# Shaping a nanobody against a small Lentimonas protein

A histidine sits in a helix near the start of the target, its ring able both to hydrogen bond and to pack against other side chains. It belongs to an unannotated protein, possibly a single domain, from an unclassified Lentimonas. The binder is a 122-residue nanobody.

Target sequence: MNSTASDIHGHKVIEMMVASGDQYSTERLQAAIDETFGAESKFCTCEEDHLSSKELIELLWTKGKFIGTKDAFTFDTEHKSDCHG

Starting nanobody: QVQLQESGGGLVQAGGSLRLSCAASGNIRTFLTMGWYRQAPGKEREFVASINILGDTDYADSVKGRFTISRDNAKNTVYLQMNSLKPEDTAVYYCAVSFTFLEPGSEEYDYWGQGTQVTVSS

Folding the sequences together gives this model.
Amino acid sequence: MNSTASDIHGHKVIEMMVASGDQYSTERLQAAIDETFGAESKFCTCEEDHLSSKELIELLWTKGKFIGTKDAFTFDTEHKSDCHG
Amino acid sequence: QVQLQESGGGLVQAGGSLRLSCAASGNIRTFLTMGWYRQAPGKEREFVASINILGDTDYADSVKGRFTISRDNAKNTVYLQMNSLKPEDTAVYYCAVSFTFLEPGSEEYDYWGQGTQVTVSS
């Protein structure tokens, strides 16, 4: 784990999304994250820490991790990234 | 229930190559981590390589530069290309898959294959 002790790694959000198989809107994903991990949780990636759920979702969009539109998207299982801790 | 089937093992001379495949069947979601392990007679099972859904790979030091792990998500299959084989690579090779992200070398995989024999003669 390359985060602070209190942060939840973004991998956990990816695990949730893939396990559900659901298509999300930004609002629905944020609600699912809050329900699963708690509304006050902070998140990290290999590049950033102390992210809110909203900031994490936007980061994943910016990094090209989702496919679809902001109203209807899934995690892109065909996209490759290089995230080393 | 996921079932894993390894293939591609066999006998090869030192310096040769083999390509292992491991196909998953059953009621399958997309795996987040897939890996290869091996066990030689009289030794404990050891990590060989892993790959996650993000494309990150990791390798045991003993195989770096010689082995390449890859995956085909549409076929639920993980591969191990083994080049420049040495007698020390002789082992039963196991594939493993998980619905979670795992650290390199973790053995907390959800499902394990039955193994395929690789024998490298000098």
């Amino acid at each position: 784990m390359n985060s602070t002790a209190s942060d939840i790694h973004g991998h956990k959000v990816i695990e949730m999304m893939v396990a559900s198989g659901d298509q999300y809107s930004t609002e629905r994903l944020q609600a699912a994250i809050d329900e699963t991990f708690g509304a006050e949780s902070k998140f990290c990636t290999c590049e950033e820490d102390h992210l809110s759920s909203k900031e994490l979702i936007e980061l994943l969009w910016t990094k090209g991790k989702f496919i679809g539109t902001k109203d209807a998207f899934t995690f892109d299982t065909e996209h490759k990234s290089d995230c080393h801790g | 229930q996921v079932q894993l089937q390894e293939s591609g093992g066999g006998l090869v001379q030192a310096g040769g190559s083999l390509r292992l495949s491991c196909a998953a069947s059953g009621n399958i979601r997309t795996f987040l981590t897939m890996g290869w392990y091996r066990q030689a007679p009289g030794k404990e099972r050891e990590f060989v390589a892993s790959i996650n859904i993000l494309g990150d790979t990791d390798y045991a030091d003993s195989v770096k530069g010689r082995f390449t792990i890859s995956r085909d998500n549409a076929k639920n299959t993980v591969y191990l290309q083994m080049n420049s084989l040495k007698p020390e690579d002789t082992a039963v090779y196991y594939c493993a898959v998980s619905f979670t992200f795992l650290e390199p070398g973790s053995e907390e995989y959800d499902y394990w294959g039955q193994g395929t024999q690789v024998t490298v003669s000098s």

All structures here are modeled, so every effect on binding is a prediction and none is a measurement. Numbering runs sequentially along each chain, without an antibody numbering scheme. Mutations are always in the nanobody, and each design is built on and compared with the incumbent, the best design so far. The first incumbent is the starting nanobody, which has no reliable pose on the target.

## Design 1: D56I/T100N

D56I removes a charge from CDR2, and T100N puts an amide in CDR3. Neither original residue has contacts that can be trusted. The pair is predicted to diminish binding. The pose remains uncertain, so contacts cannot explain the decline, and the starting sequence stays.

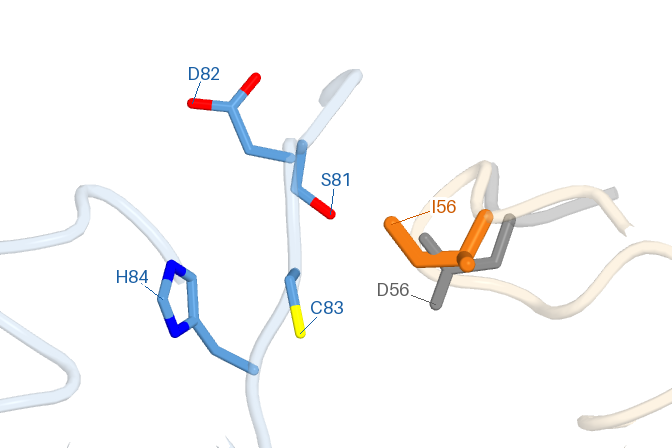
D56I near target S81, D82, C83 and H84, with the old side chain gray, the new one orange and target residues blue. Only one of the repeated predictions is pictured each time, with dashes for its possible hydrogen bonds; only those that persist from model to model count as bonds in the text.

## Design 2: L32I/L54E

L32I moves a side-chain branch in CDR1, while L54E puts an acid in CDR2. Neither leucine has an established partner. Together they are predicted to boost binding greatly, and this design becomes the incumbent.

A defined pose appears: I32 packs against target V18, and E54 forms a hydrogen bond to target H11 and a salt bridge to target K65. Polar bonds demand particular geometry, so the glutamate may help fix the orientation, although the two mutations share the credit.

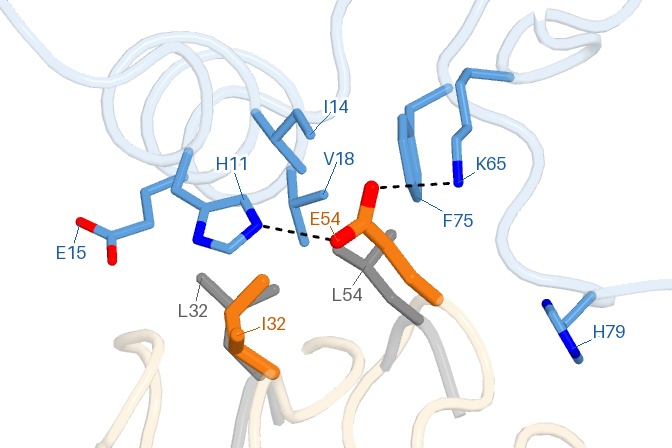
L32I and L54E with target H11, I14, E15, V18, K65 and F75.

## Design 3: I53V/E54L

In CDR2, I53 rests on target V18, F75 and T77, and E54 bonds to target H11 and K65. Shortening the first and returning the second to leucine is predicted to diminish binding. V53 keeps only target T77, which binder T30 now also contacts, and L54 merely grazes its surroundings. The lost polar bonds are a likely cause, though reduced packing may contribute.

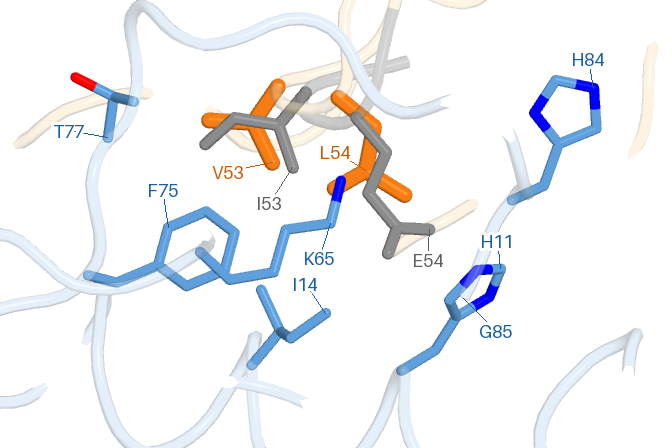
I53V and E54L with target H11, I14, K65, F75 and T77.

## Design 4: F99V/F101R

These CDR3 phenylalanines have unequal roles. F99 only brushes target E15, whereas F101 lies against target H11, I14 and E15 and makes a backbone hydrogen bond to E15. Replacing both is predicted to diminish binding sharply, and no reliable pose remains. Arginine might seem suited to a nearby glutamate, but it probably cannot reproduce the ring's packing on the helix.

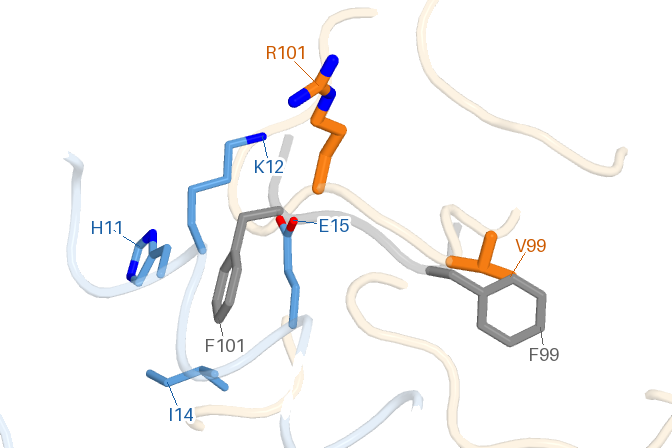
F99V and F101R laid onto the incumbent's pose, beside target H11, I14 and E15.

## Design 5: E54P/G55T/F99L/T100Y

E54 holds target H11 and K65, G55 skims target H79, and F99 and T100 meet target E15, the former only lightly. The four mutations are predicted to diminish binding severely. The model cannot place this nanobody with confidence. Proline removes the acid and restricts the backbone, either of which could unsettle CDR2.

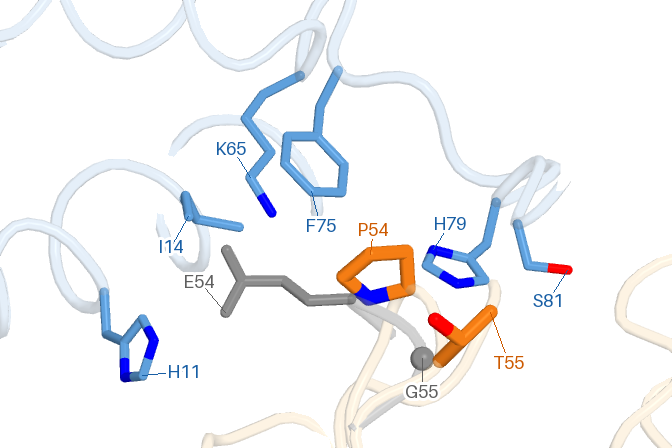
E54P and G55T overlaid on the incumbent's pose, near target H11, K65, F75 and H79.

## Design 6: I53N/F99R/T100K/F101R

An amide replaces I53, which packs on target V18, F75 and T77, and basic residues replace the CDR3 stretch facing target H11, I14 and E15. This is predicted to diminish binding greatly, and the pose dissolves. Any attraction to target E15 apparently fails to repay the loss of nonpolar surface.

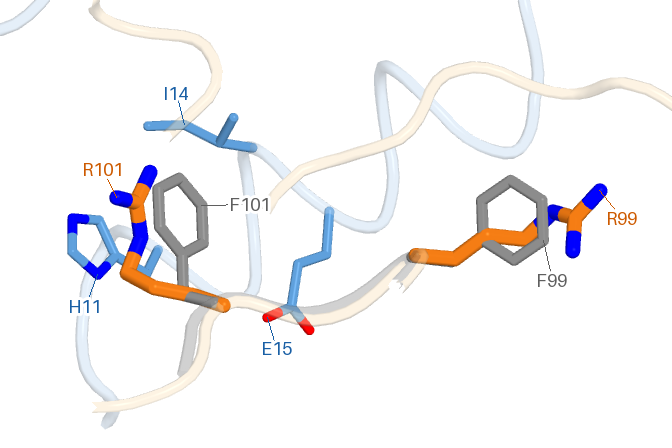
F99R and F101R placed on the incumbent's pose, with target H11, I14 and E15.

## Design 7: I32H/I53L/F99Q/F101Y

Both isoleucines touch target V18, with I53 also reaching target F75 and T77. F99 grazes target E15, and F101 covers the helix beside it. The combination is predicted to diminish binding steeply, leaving no dependable pose. I53L and F101Y look conservative, but two polar replacements accompany them, so the cause cannot be singled out.

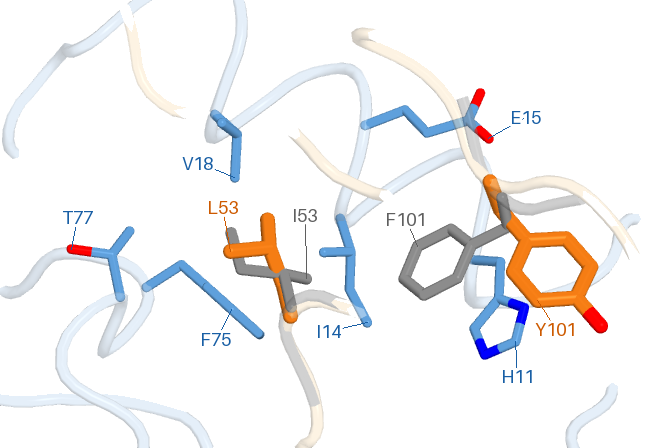
I53L and F101Y superimposed on the incumbent's pose, among target H11, I14, E15, V18, F75 and T77.

## Design 8: T30P/I53Y/F99M/F101Y

T30 in CDR1 lightly touches target V18 and T77, beside the patch that I53 occupies, while F99 and F101 face target E15 and its helix. These mutations are predicted to diminish binding by a wide margin. With no trustworthy pose, the reason is conjecture: tyrosine may crowd position 53, or its hydroxyl may fit poorly at 101.

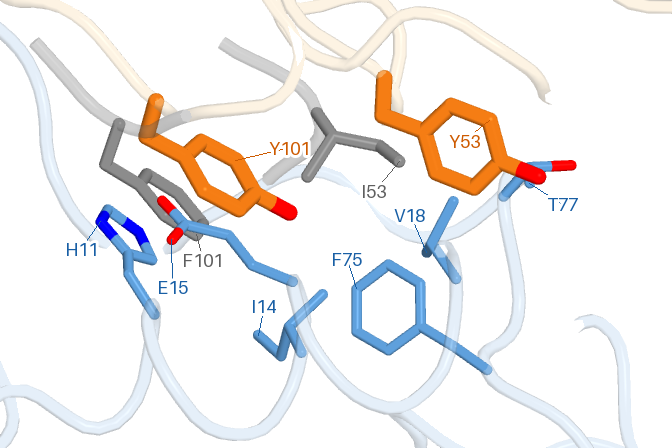
I53Y and F101Y with target H11, I14, E15, V18, F75 and T77.

## Design 9: I32T/E54L/G55K/T100H

Here I32 contacts target V18, E54 bonds to target H11 and K65, G55 brushes target H79, and T100 leans on target E15. Changing all four is predicted to diminish binding greatly. Design 3 kept a pose with E54L and this one does not, which suggests that the other mutations add damage.

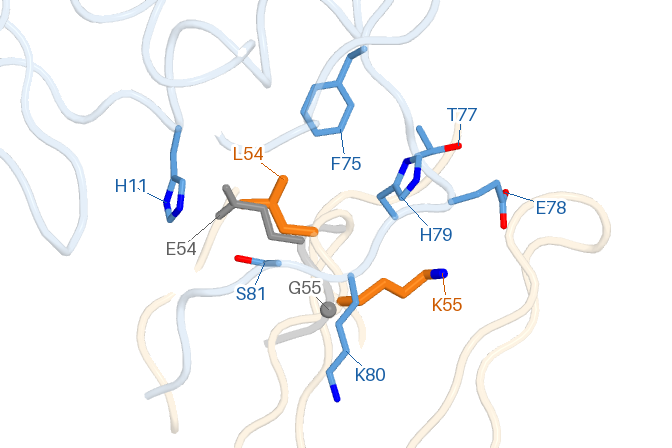
E54L and G55K near target H11, F75, H79 and K80.

## Design 10: R29N/T30L/F99H/F101Q

R29 in CDR1 packs on target A19 and hydrogen bonds to its backbone. T30 and F99 make only glancing contacts, and F101 sits on target H11, I14 and E15. The set is predicted to diminish binding heavily, with no settled pose. Losing the ring at 101 is a plausible reason, as is the shorter reach at 29.

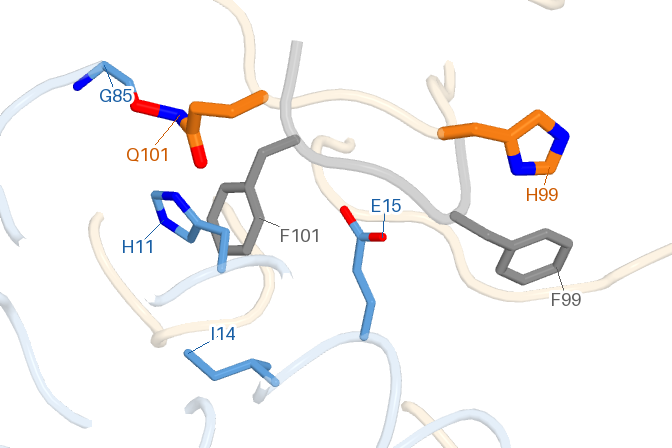
F99H and F101Q beside target H11, I14 and E15.

## Design 11: R29K/G55L

R29K keeps the positive charge of the residue bonded to target A19, and G55L adds a side chain where glycine skims target H79. The pair is predicted to boost binding, and both mutations pass into the new incumbent.

K29 still packs on target A19 but loses the hydrogen bond. L55 lies against target E78 and K80 and makes a backbone hydrogen bond to K80. Charged residues have hydrocarbon stems that leucine can cover, so this added contact probably explains the gain.

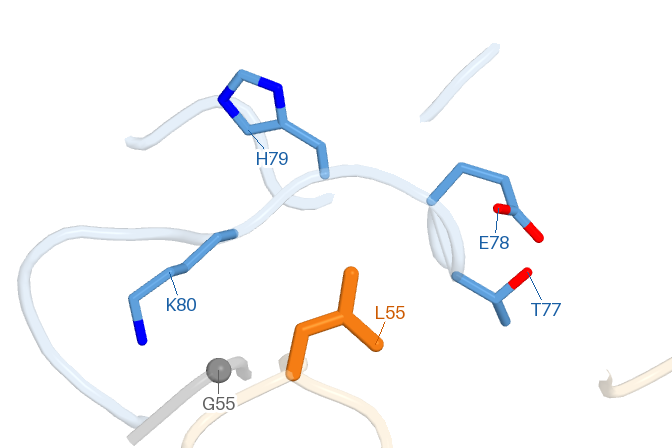
G55L with target T77, E78, H79 and K80.

## Design 12: E54Y/F99I

A tyrosine replaces the glutamate bonded to target H11 and K65, and an isoleucine replaces the ring grazing target E15. The result is predicted to diminish binding sharply.

I99 still grazes target E15. Y54 packs on target H11, K65 and F75, and its backbone bonds to that of target S81. The position looks well filled, yet the salt bridge and the bond to H11 are gone, suggesting that polar pairing matters more here than bulk.

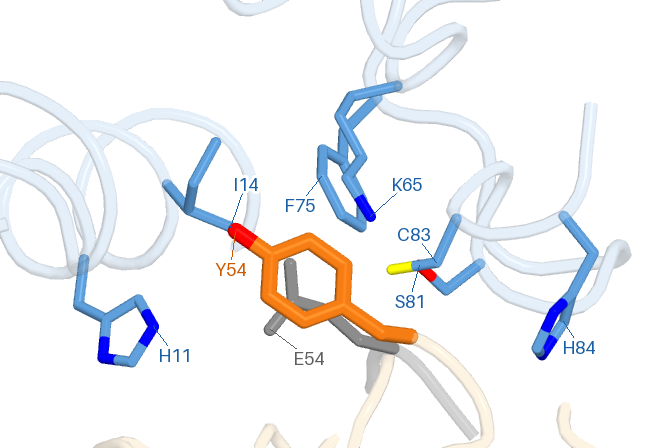
E54Y among target H11, I14, K65, F75 and S81.

## Design 13: I32F/T100N

In this incumbent, I32 packs on target E15 and V18, and T100 on target E15. Replacing these two β-branched residues is predicted to diminish binding greatly, and the pose becomes uncertain. Phenylalanine may be too large against the helix, while asparagine lacks threonine's methyl group.

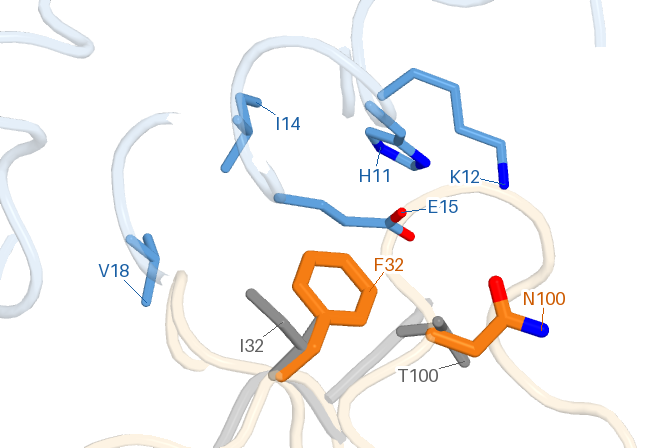
I32F and T100N laid onto the incumbent's pose, with target I14, E15 and V18.

## Design 14: I53K/F101M

I53 now rests on target F75 and T77, and F101 still covers target H11, I14 and E15. Two flexible side chains in their place are predicted to diminish binding severely. No convincing pose survives. Lysine may bring charge into a partly nonpolar patch, and methionine lacks the ring's flat face.

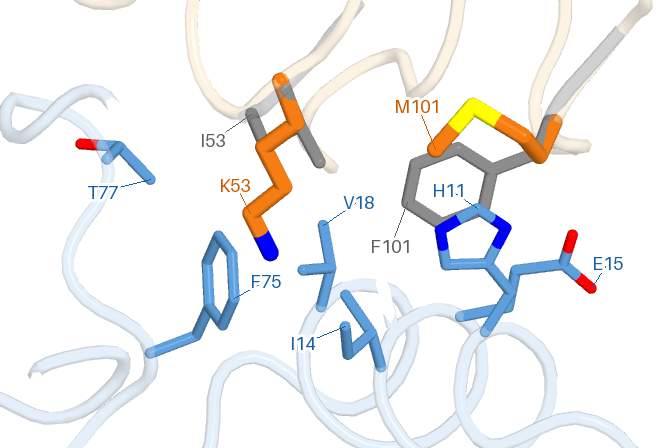
I53K and F101M overlaid on the incumbent's pose, near target H11, I14, E15, F75 and T77.

## Design 15: I53S/F101L

The same two residues, one on target F75 and T77 and the other on the target helix, now become smaller. This too is predicted to diminish binding greatly, without a reliable pose. Serine and leucine probably leave both patches underfilled, though their separate costs are unknown.

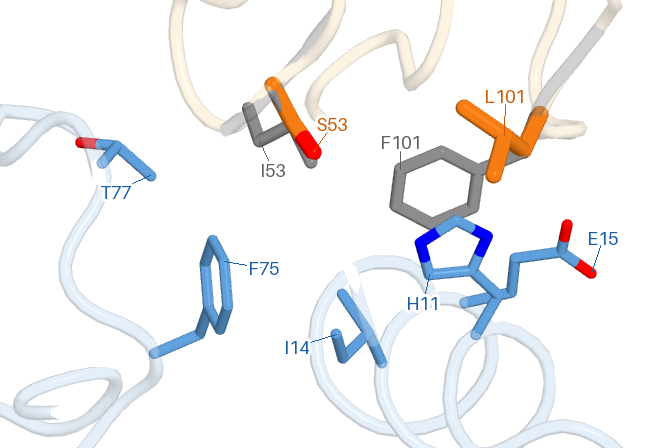
I53S and F101L placed on the incumbent's pose, with target H11, I14, E15, F75 and T77.

## Design 16: I32L/E54L

The starting leucines return, replacing I32 on target E15 and V18, and E54 on target H11 and K65. The reversal is predicted to diminish binding markedly, a large setback.

L32 keeps the same partners, while L54 packs on target I14, K65 and F75 without polar bonds, and the pose shifts. Binder K29, T30 and N73 gain contacts at target A19 and T77, but L55 loses its bond to target K80 and binder D56 lets go of target H84. This points to E54 as a residue that positions its whole loop.

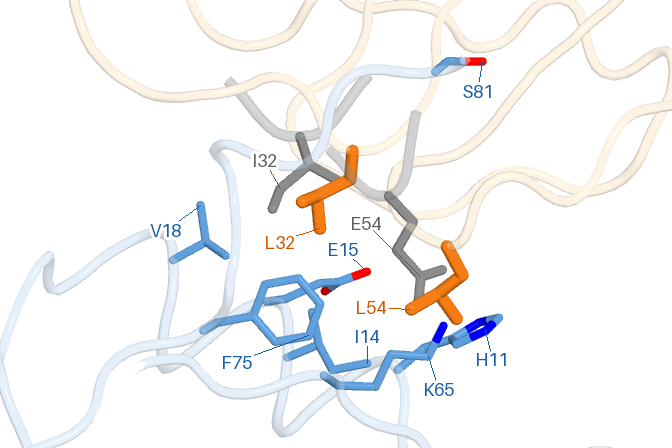
I32L and E54L with target H11, I14, E15, V18, K65 and F75.

## Design 17: I53P/E54D/D56T/E103L

I53 packs on target F75 and T77, E54 holds target H11 and K65, and D56 forms a salt bridge with target K80 while bonding to and packing on target H84. E103 in CDR3 has no steady partner. The mutations are predicted to diminish binding steeply, and the pose is lost. Aspartate keeps the charge at 54 but may fall short of its partners, although the neighboring proline could also be responsible.

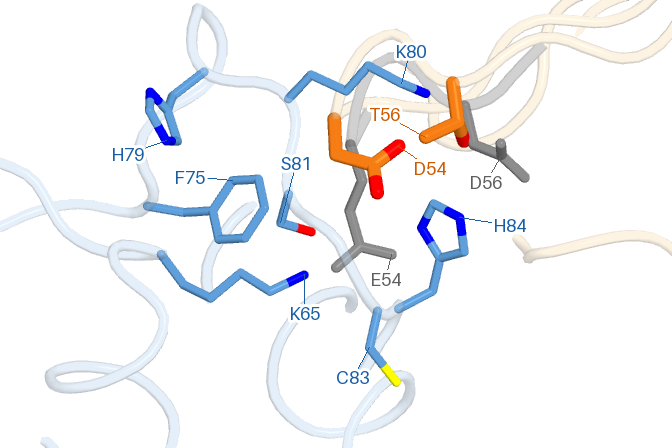
E54D and D56T superimposed on the incumbent's pose, near target K65, K80 and H84.

## Design 18: K29Y/F101L

K29 touches target A19, and F101 spans target H11, I14 and E15. Their replacement is predicted to diminish binding greatly, with no credible pose. F101L recurs from design 15 with a different companion, which strengthens the suspicion that leucine cannot stand in for this ring.

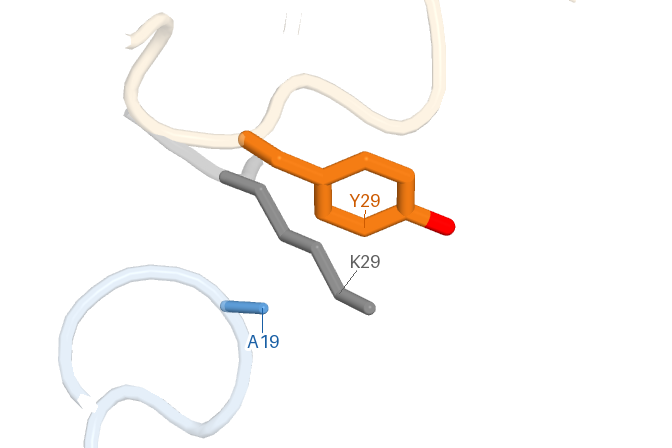
K29Y laid onto the incumbent's pose, beside target A19.

## Design 19: I53V/D56Y/D58Y/F99K

I53 rests on target F75 and T77, D56 engages target K80 and H84, D58 in CDR2 has no steady partner, and F99 brushes target E15. The four mutations are predicted to boost binding, and all are carried forward.

V53 keeps both partners, hinting that E54L was the main problem in design 3. Y56 gives up the salt bridge but packs on target K80, C83 and H84 and hydrogen bonds to the backbone of target S81. Y58 and K99 only graze target H84 and E15, respectively. Binder L55 trades its backbone bond for packing on target H79, and framework N73 bonds to the backbone of target T77. The broad contact of Y56 is a likely source of the gain, though no design isolates it.

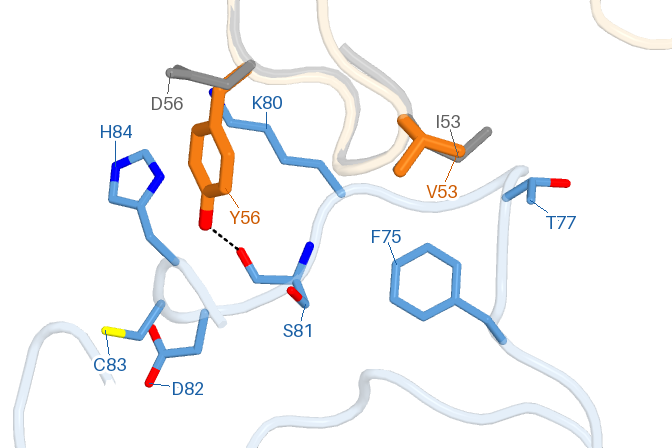
I53V and D56Y with target F75, T77, K80, S81, C83 and H84.

## What this target wants from a binder

Design 19 is the best overall, with a confidently modeled interface and predicted binding far above the start. It carries R29K/L32I/I53V/L54E/G55L/D56Y/D58Y/F99K.

Final nanobody: QVQLQESGGGLVQAGGSLRLSCAASGNIKTFITMGWYRQAPGKEREFVASINVELYTYYADSVKGRFTISRDNAKNTVYLQMNSLKPEDTAVYYCAVSKTFLEPGSEEYDYWGQGTQVTVSS

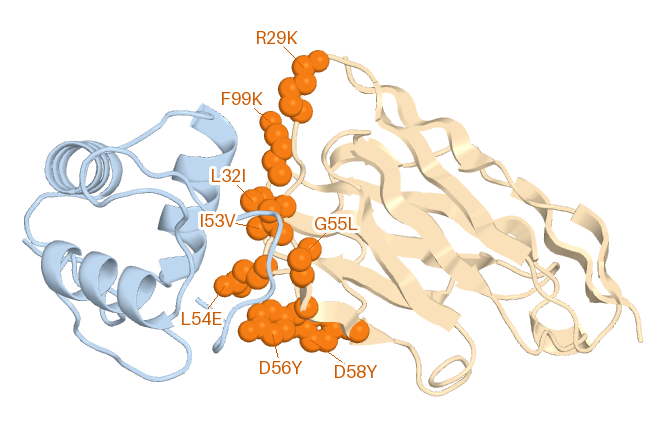
The final complex, with the target pale blue, the binder pale orange and side chains that differ from the start as orange spheres.

On the target helix, the predictions favor phenylalanine at binder position 101, covering H11, I14 and E15, with compact branched neighbors: I32 and T100 against target E15, and T30 and I32 against target V18. At 54 they favor glutamate, which links target H11 and K65.

Along the target's C-terminal loop, they favor valine or isoleucine at 53 for F75 and T77, leucine at 55 for E78 through K80, and tyrosine at 56 for K80 through H84, supported by the backbone bond from binder N73 to target T77. Positions 58 and 99 make little contact and appear less constrained.

The predictions disfavor replacing F101 or E54, putting polar, bulky or proline residues at 53, and trading packing for positive charge near target E15. Because these mutations always came in groups, the warnings rest on recurring patterns, most consistently at 54 and 101.